Designing a minibinder against a lytic replication protein

A phenylalanine sits in a loop of our target, a lytic replication protein from Enterobacteriaceae, beside a helical surface rich in hydrophobic side chains. A 63-residue, three-helix minibinder is modelled across both loop and helices. Every structure and outcome here is a computer prediction, untested by experiment.

Target sequence: MSILNSVSVTFNTSEYKNNTEYHKKIKGHQLSFFARHSGLISPSHSAIIAEFANLAGATDEYMIRRSYADMSEITGRSISTVRRAFAEATKCGMLVKQHQVANNNAQVCNVYRFTTQFLHFIHVAMEIGGKQGIKFANATKLVKQLISKVRYFFETGNPLFKLNKSPMFKMNSQ

Starting binder: MKPVTQEQLAYFYVDLTLEVLKYMKENGYSKEEKREQLEHGKRITEKDGGNPDVFKPLEKYVQ

Co-folded model of the target and the binder:
Amino acid sequence: MSILNSVSVTFNTSEYKNNTEYHKKIKGHQLSFFARHSGLISPSHSAIIAEFANLAGATDEYMIRRSYADMSEITGRSISTVRRAFAEATKCGMLVKQHQVANNNAQVCNVYRFTTQFLHFIHVAMEIGGKQGIKFANATKLVKQLISKVRYFFETGNPLFKLNKSPMFKMNSQ
Amino acid sequence: MKPVTQEQLAYFYVDLTLEVLKYMKENGYSKEEKREQLEHGKRITEKDGGNPDVFKPLEKYVQ
């Protein structure tokens, strides 16, 4: 059943919908940019997740296997800081942890995936913002505004446009 | 995030489109270009099952 036929739309961070639908639409550097500037997690943690996004963006599912030690080496941050960054990103719904997998050297490797919800909102922001040839690299102020709208909606479920008329039950009041 | 209705989602798309239209006004885009942007936002909303009539208040931004 497509999401388009639902009376109520639910975005759930535990859903592993087909991320491959976004692969040709969201490049790794775009995903990295949104992760870095989303405001959903602390700036120091967002820098770590942005590097992870560069790596994950090369895959069809925006998902890669990496140990915290590998990410610590890549980012120059302590293993504890890396672990906290992934925990915060998971808590806010940006990432979901799939599994922990031991490699051939018995090292524990984590499999993290960007949620379809986060990818969808990035895609919608890019699709709307990219019409008429607007390039995000040249429109930094616009991109920041779009990210702010995504953040607010992601955090609250409430659109800002809906004004001072009661939004709860317009249908009920008519 | 909490569950949202299709109406809430459609108004979210209105929020995004409004920001682009404001940018276009500030940067001297033509009425035709702004009209196309508005219709683009409507099409994305329809594709996701939302009612494009929620975009009616944005008509004043494409003048």

Each candidate is made from the template, the best design so far, and compared with it. Edits always belong to the binder, and residues of the target are marked as such.

1. Problem: True or false: H40S+D48S strengthens predicted binding. Solution: False; it gets weaker. In helix 2, H40 hydrogen-bonds to the backbone of target E127 and leans on target K131, while D48 only grazes target H120. Serine may be too short to replace the histidine, but the candidate has no reliable placement, and the two edits cannot be separated.

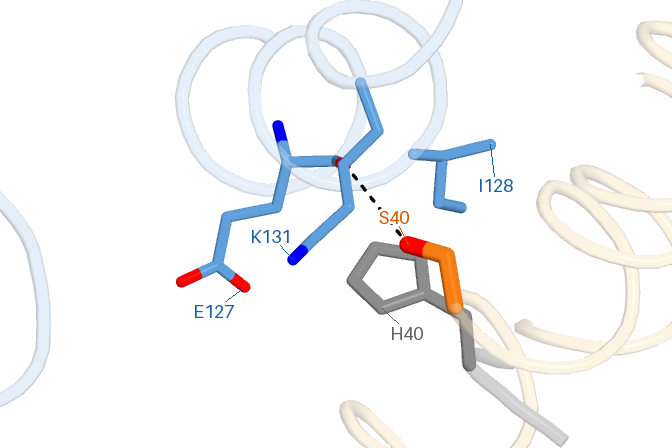
H40S near target E127, I128 and K131, with the old side chain gray, the new one orange and target residues blue. Dashes in these pictures mark polar contacts in a single prediction; the text follows the consensus of the predictions, so the two can differ.

2. Problem: Is F12W+E26Y likely to strengthen binding? Solution: No, it probably weakens it greatly. F12, in helix 1, nestles among target F121, V150 and F153, whereas E26 scarcely reaches target K141. Tryptophan may overfill that hydrophobic patch, though the model cannot dock this candidate with confidence and the tyrosine could share the blame.

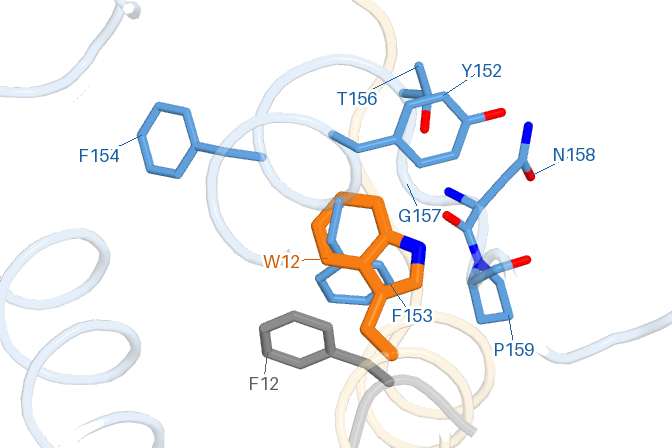
F12W, with the variant laid onto the earlier pose, near target Y152, F153, F154 and P159.

3. Problem: Had the template carried D15Q, would it be expected to hold the target more firmly? Solution: No, far less firmly. D15, in helix 1, lies against target K149 and hydrogen-bonds to the loop backbone at target L160 and F161. With glutamine, no dependable pose emerges. A carboxylate is a strong acceptor for backbone NH groups, so a neutral amide is plausibly a poor substitute.

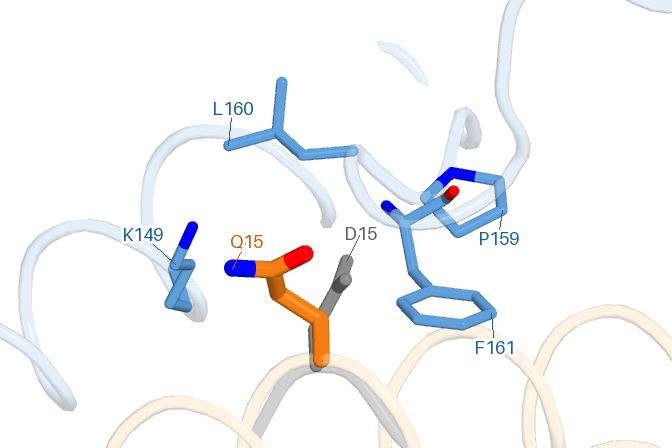
D15Q, with the variant laid onto the earlier pose, near target K149, P159, L160 and F161.

4. Problem: Say whether L16F+E36Q raises predicted binding. Solution: It doesn't; it lowers it sharply. L16, in helix 1, is surrounded by target V124, I128, L146 and K149, while E36, in helix 2, only brushes target K131 and Q132. A rigid ring may not fit where leucine does, but the new arrangement is uncertain and neither edit is tested alone.

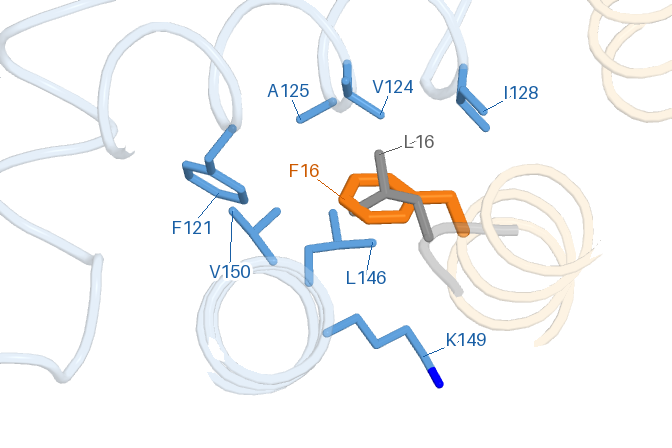
L16F amid target V124, I128, L146 and K149.

5. Problem: Does E33I+H40R make a better or a worse binder in the model? Solution: A worse one. In helix 2, E33 rests against target Q132, and H40 bonds to the backbone of target E127. Arginine would add positive charge near target K131, already close to the binder's R43. Without a trustworthy pose, repulsion is a guess, and the isoleucine may matter too.

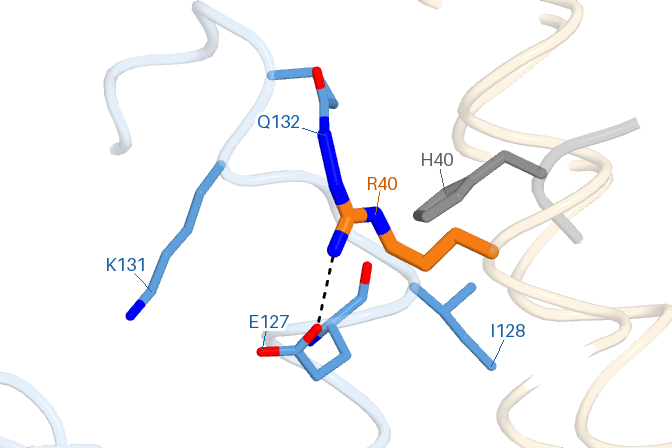
H40R near target E127, I128, K131 and Q132.

6. Problem: Imagine the template changed only by D15E. How does its predicted affinity compare? Solution: It is roughly unchanged. Glutamate keeps the hydrogen bonds to the backbone of target L160 and F161, trading contact with target K149 for target P159. Binder L9 also reaches target F121. Since glutamine, of similar length, fails here, the charge seems to matter more than the length.

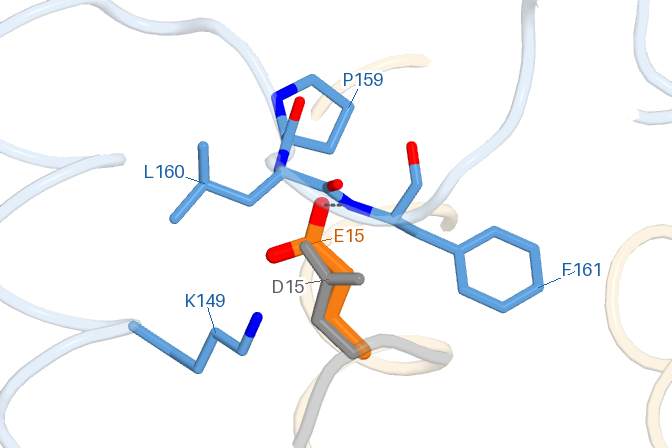
D15E beside target K149, P159, L160 and F161.

7. Problem: True or false: H40Q strengthens predicted binding. Solution: False; it is essentially unchanged. Histidine bonds to the backbone of target E127; glutamine also finds a hydrogen bond to that residue and stays against target K131. A medium-sized polar side chain apparently suffices. The template is still the starting design.

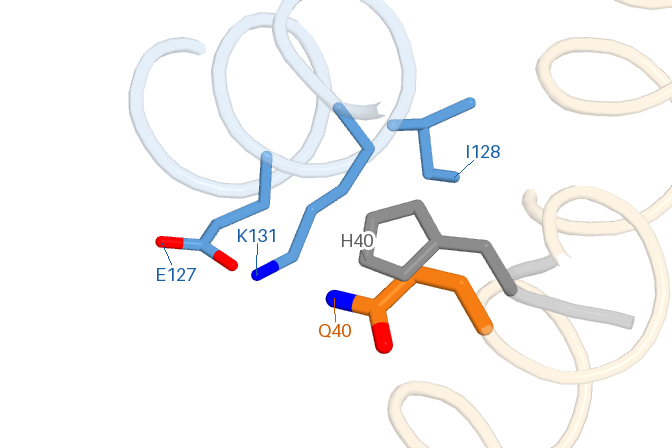
H40Q beside target E127, I128 and K131.

8. Problem: Is M24L+E33Q likely to strengthen binding? Solution: Yes, and by a wide predicted margin. In helix 1, leucine keeps methionine's contact with target Q132. In helix 2, E33 merely rests against that same residue, whereas Q33 makes a backbone hydrogen bond with it. The less flexible leucine and the new bond may settle this end of the interface, though neither edit can take sole credit. Both enter the template.

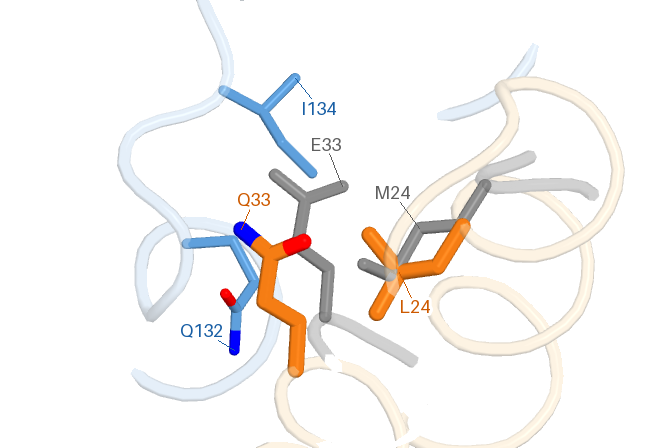
M24L and E33Q near target Q132 and I134.

9. Problem: Had the template carried L24F, would it be expected to grip more firmly? Solution: No, far less firmly. Phenylalanine retains leucine's contact with target Q132 and also reaches target I134. The contacts do not explain the loss; perhaps the ring is too bulky here. Touching more of the target is no guarantee of a better design.

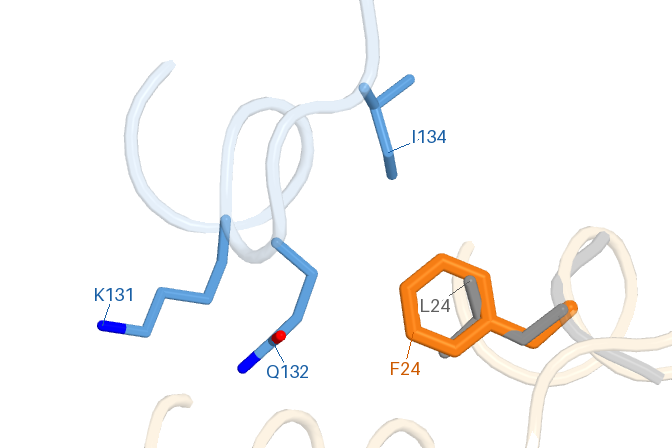
L24F near target K131, Q132 and I134.

10. Problem: Say whether Q8K raises predicted binding. Solution: It does. In the template, Q8 of helix 1 touches target F153 and P159 and hydrogen-bonds to target N158 and the backbone of target G157. Lysine gives up the G157 bond, keeps the rest and reaches target L163. Binder Y11 also meets target F161, and binder I44 meets target V124. Lysine's long hydrocarbon stem probably suits the loop's nonpolar side chains while its tip stays polar. Q8K is carried forward.

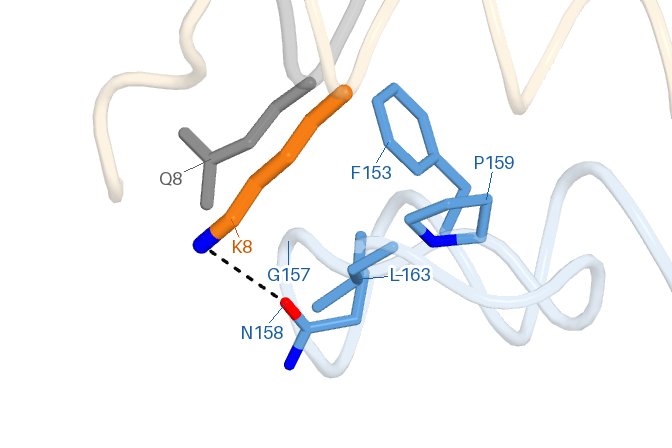
Q8K among target F153, G157, N158, P159 and L163.

11. Problem: Does Q6A make a better or a worse binder in the model? Solution: A worse one. Q6, early in helix 1, lies against target V9. Alanine loses that contact, and a hydrogen bond forms between its backbone and that of target V7. Binder K47 also gains contact with target Y22, but these additions seem not to repay the lost side chain.

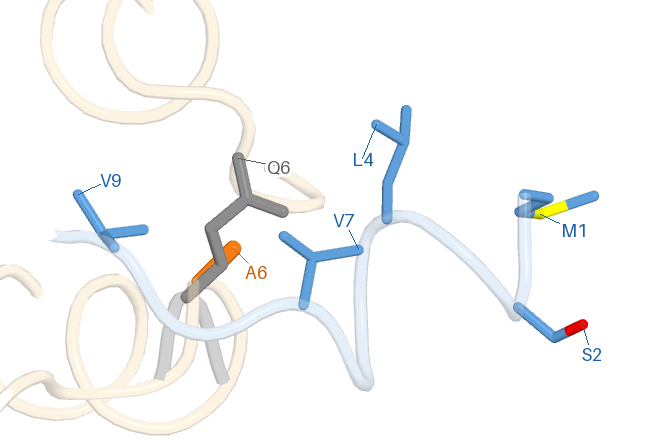
Q6A near target L4, V7 and V9.

12. Problem: Imagine the template changed only by E36M. How does its predicted affinity compare? Solution: It is lower. In the current template, E36 forms a salt bridge with target K131. Methionine cannot, and only skims target K131 and Q132. Binder I44 also leaves target V124. New contacts, from binder D48 to target Y22 and binder L58 to target F161, apparently do not compensate.

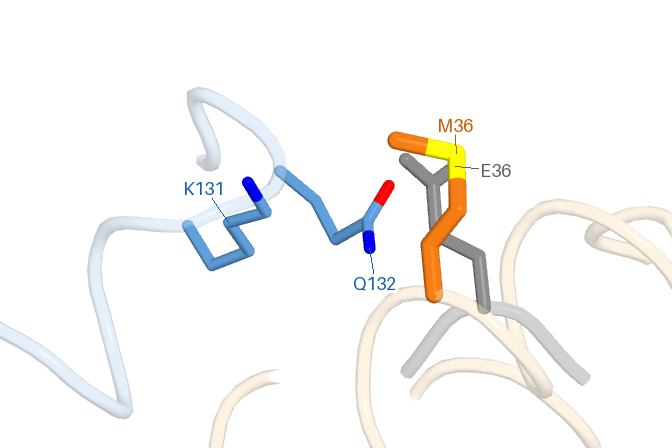
E36M beside target K131 and Q132.

13. Problem: True or false: E36N strengthens predicted binding. Solution: False; it gets much weaker. Asparagine is polar, but short and uncharged. The salt bridge disappears, leaving only glancing contact with target K131 and Q132. Together with the methionine result, this suggests that the position needs negative charge within reach of the lysine.

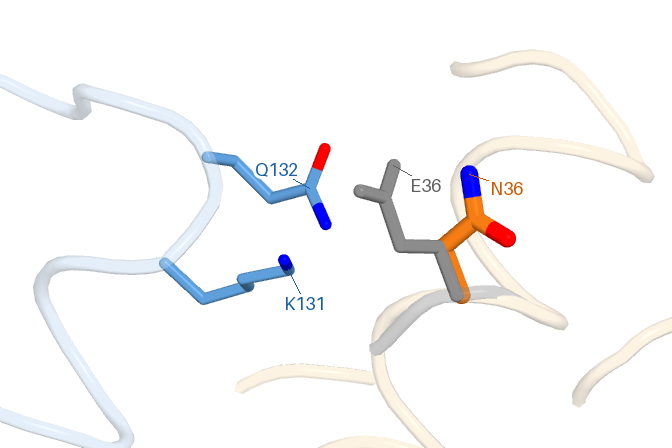
E36N beside target K131 and Q132.

14. Problem: Is E7Y+L9F likely to strengthen binding? Solution: No, it probably weakens it greatly. In helix 1, E7 hardly meets target L163, while L9 sits against target F11 and F153. The candidate adopts a different pose, with F9 against target G93 and Y7 lacking a stable partner. The larger ring may not fit leucine's niche, although either edit could drive the move.

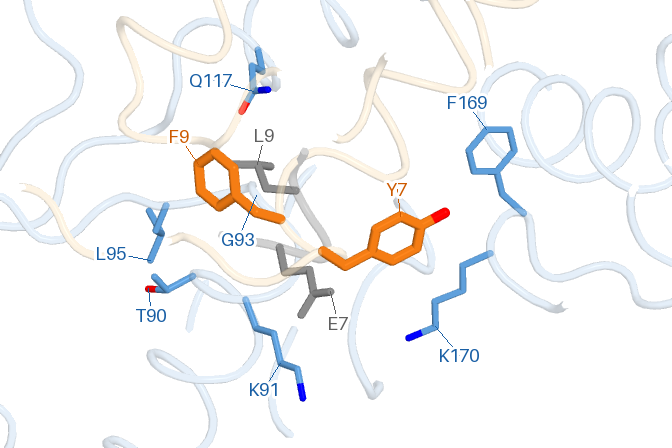
L9F and E7Y, with the old binder laid onto the new pose, near target T90, K91, G93 and L95.

15. Problem: Had the template carried L24K+Q37A, would it be expected to hold on more firmly? Solution: No, less firmly. Q37, in helix 2, hydrogen-bonds to the backbone of target I128 and touches target K131; alanine keeps neither contact. K24 has little of leucine's contact with target Q132. Nearby, binder Q33 loses its bond to target Q132, and binder Y23 leaves target I134. This region seems to loosen, through either edit or both.

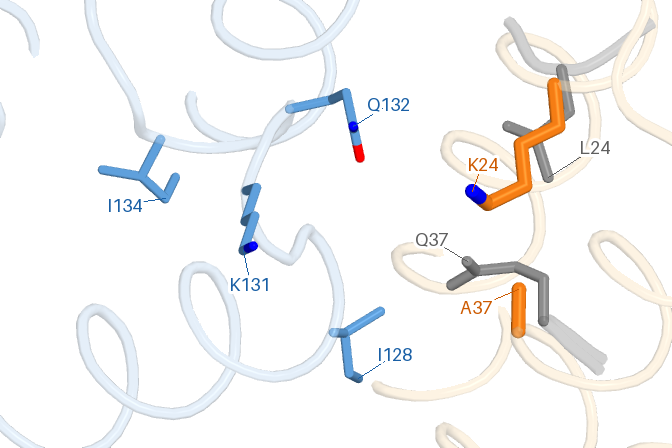
Q37A and L24K near target I128, K131, Q132 and I134.

16. Problem: Say whether Q37I raises predicted binding. Solution: It doesn't; it lowers it sharply. Isoleucine touches target I128, K131 and Q132, but its side chain cannot supply glutamine's hydrogen bond to the I128 backbone. The pose shifts, bringing new contacts for binder Q33, E36 and H40. As with alanine, the missing bond is a plausible cause: it may hold helix 2 in register.

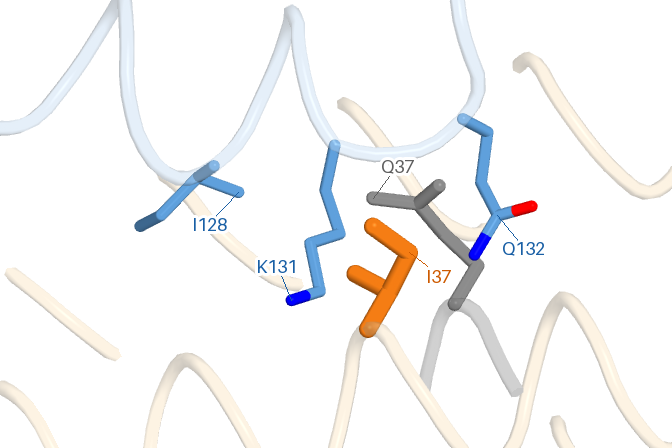
Q37I beside target I128, K131 and Q132.

The best design carries Q8K+M24L+E33Q. It is predicted to bind far better than the starting design, and its interface is modelled with confidence.

Final binder: MKPVTQEKLAYFYVDLTLEVLKYLKENGYSKEQKREQLEHGKRITEKDGGNPDVFKPLEKYVQ

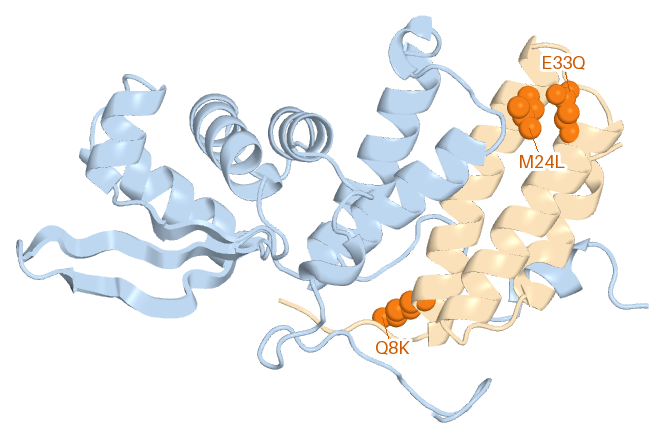
The whole final complex, with the target pale blue, the binder pale orange and side chains that differ from the start as orange spheres.

What does this target want? The predictions favor a hydrophobic core on binder helix 1: L9 against target F11 and F153, F12 among target F121, V150 and F153, and L16 against target V124, I128 and L146. At the target's loop, they favor an acid at binder position 15, aspartate or glutamate, bonding to the backbone of L160 and F161, and lysine at binder position 8. Glutamine is preferred to alanine at binder position 6.

Around the target's stretch from E127 to Q132, they favor binder L24 together with Q33, E36 for the salt bridge to target K131, Q37 for the bond to the target's backbone, and histidine or glutamine at position 40.

The predictions argue against neutralizing binder positions 15 or 36, removing the polar side chain at 37, or placing phenylalanine at 24. Larger aromatic side chains at 9, 12 and 16 also look risky, although each is tried only alongside another edit.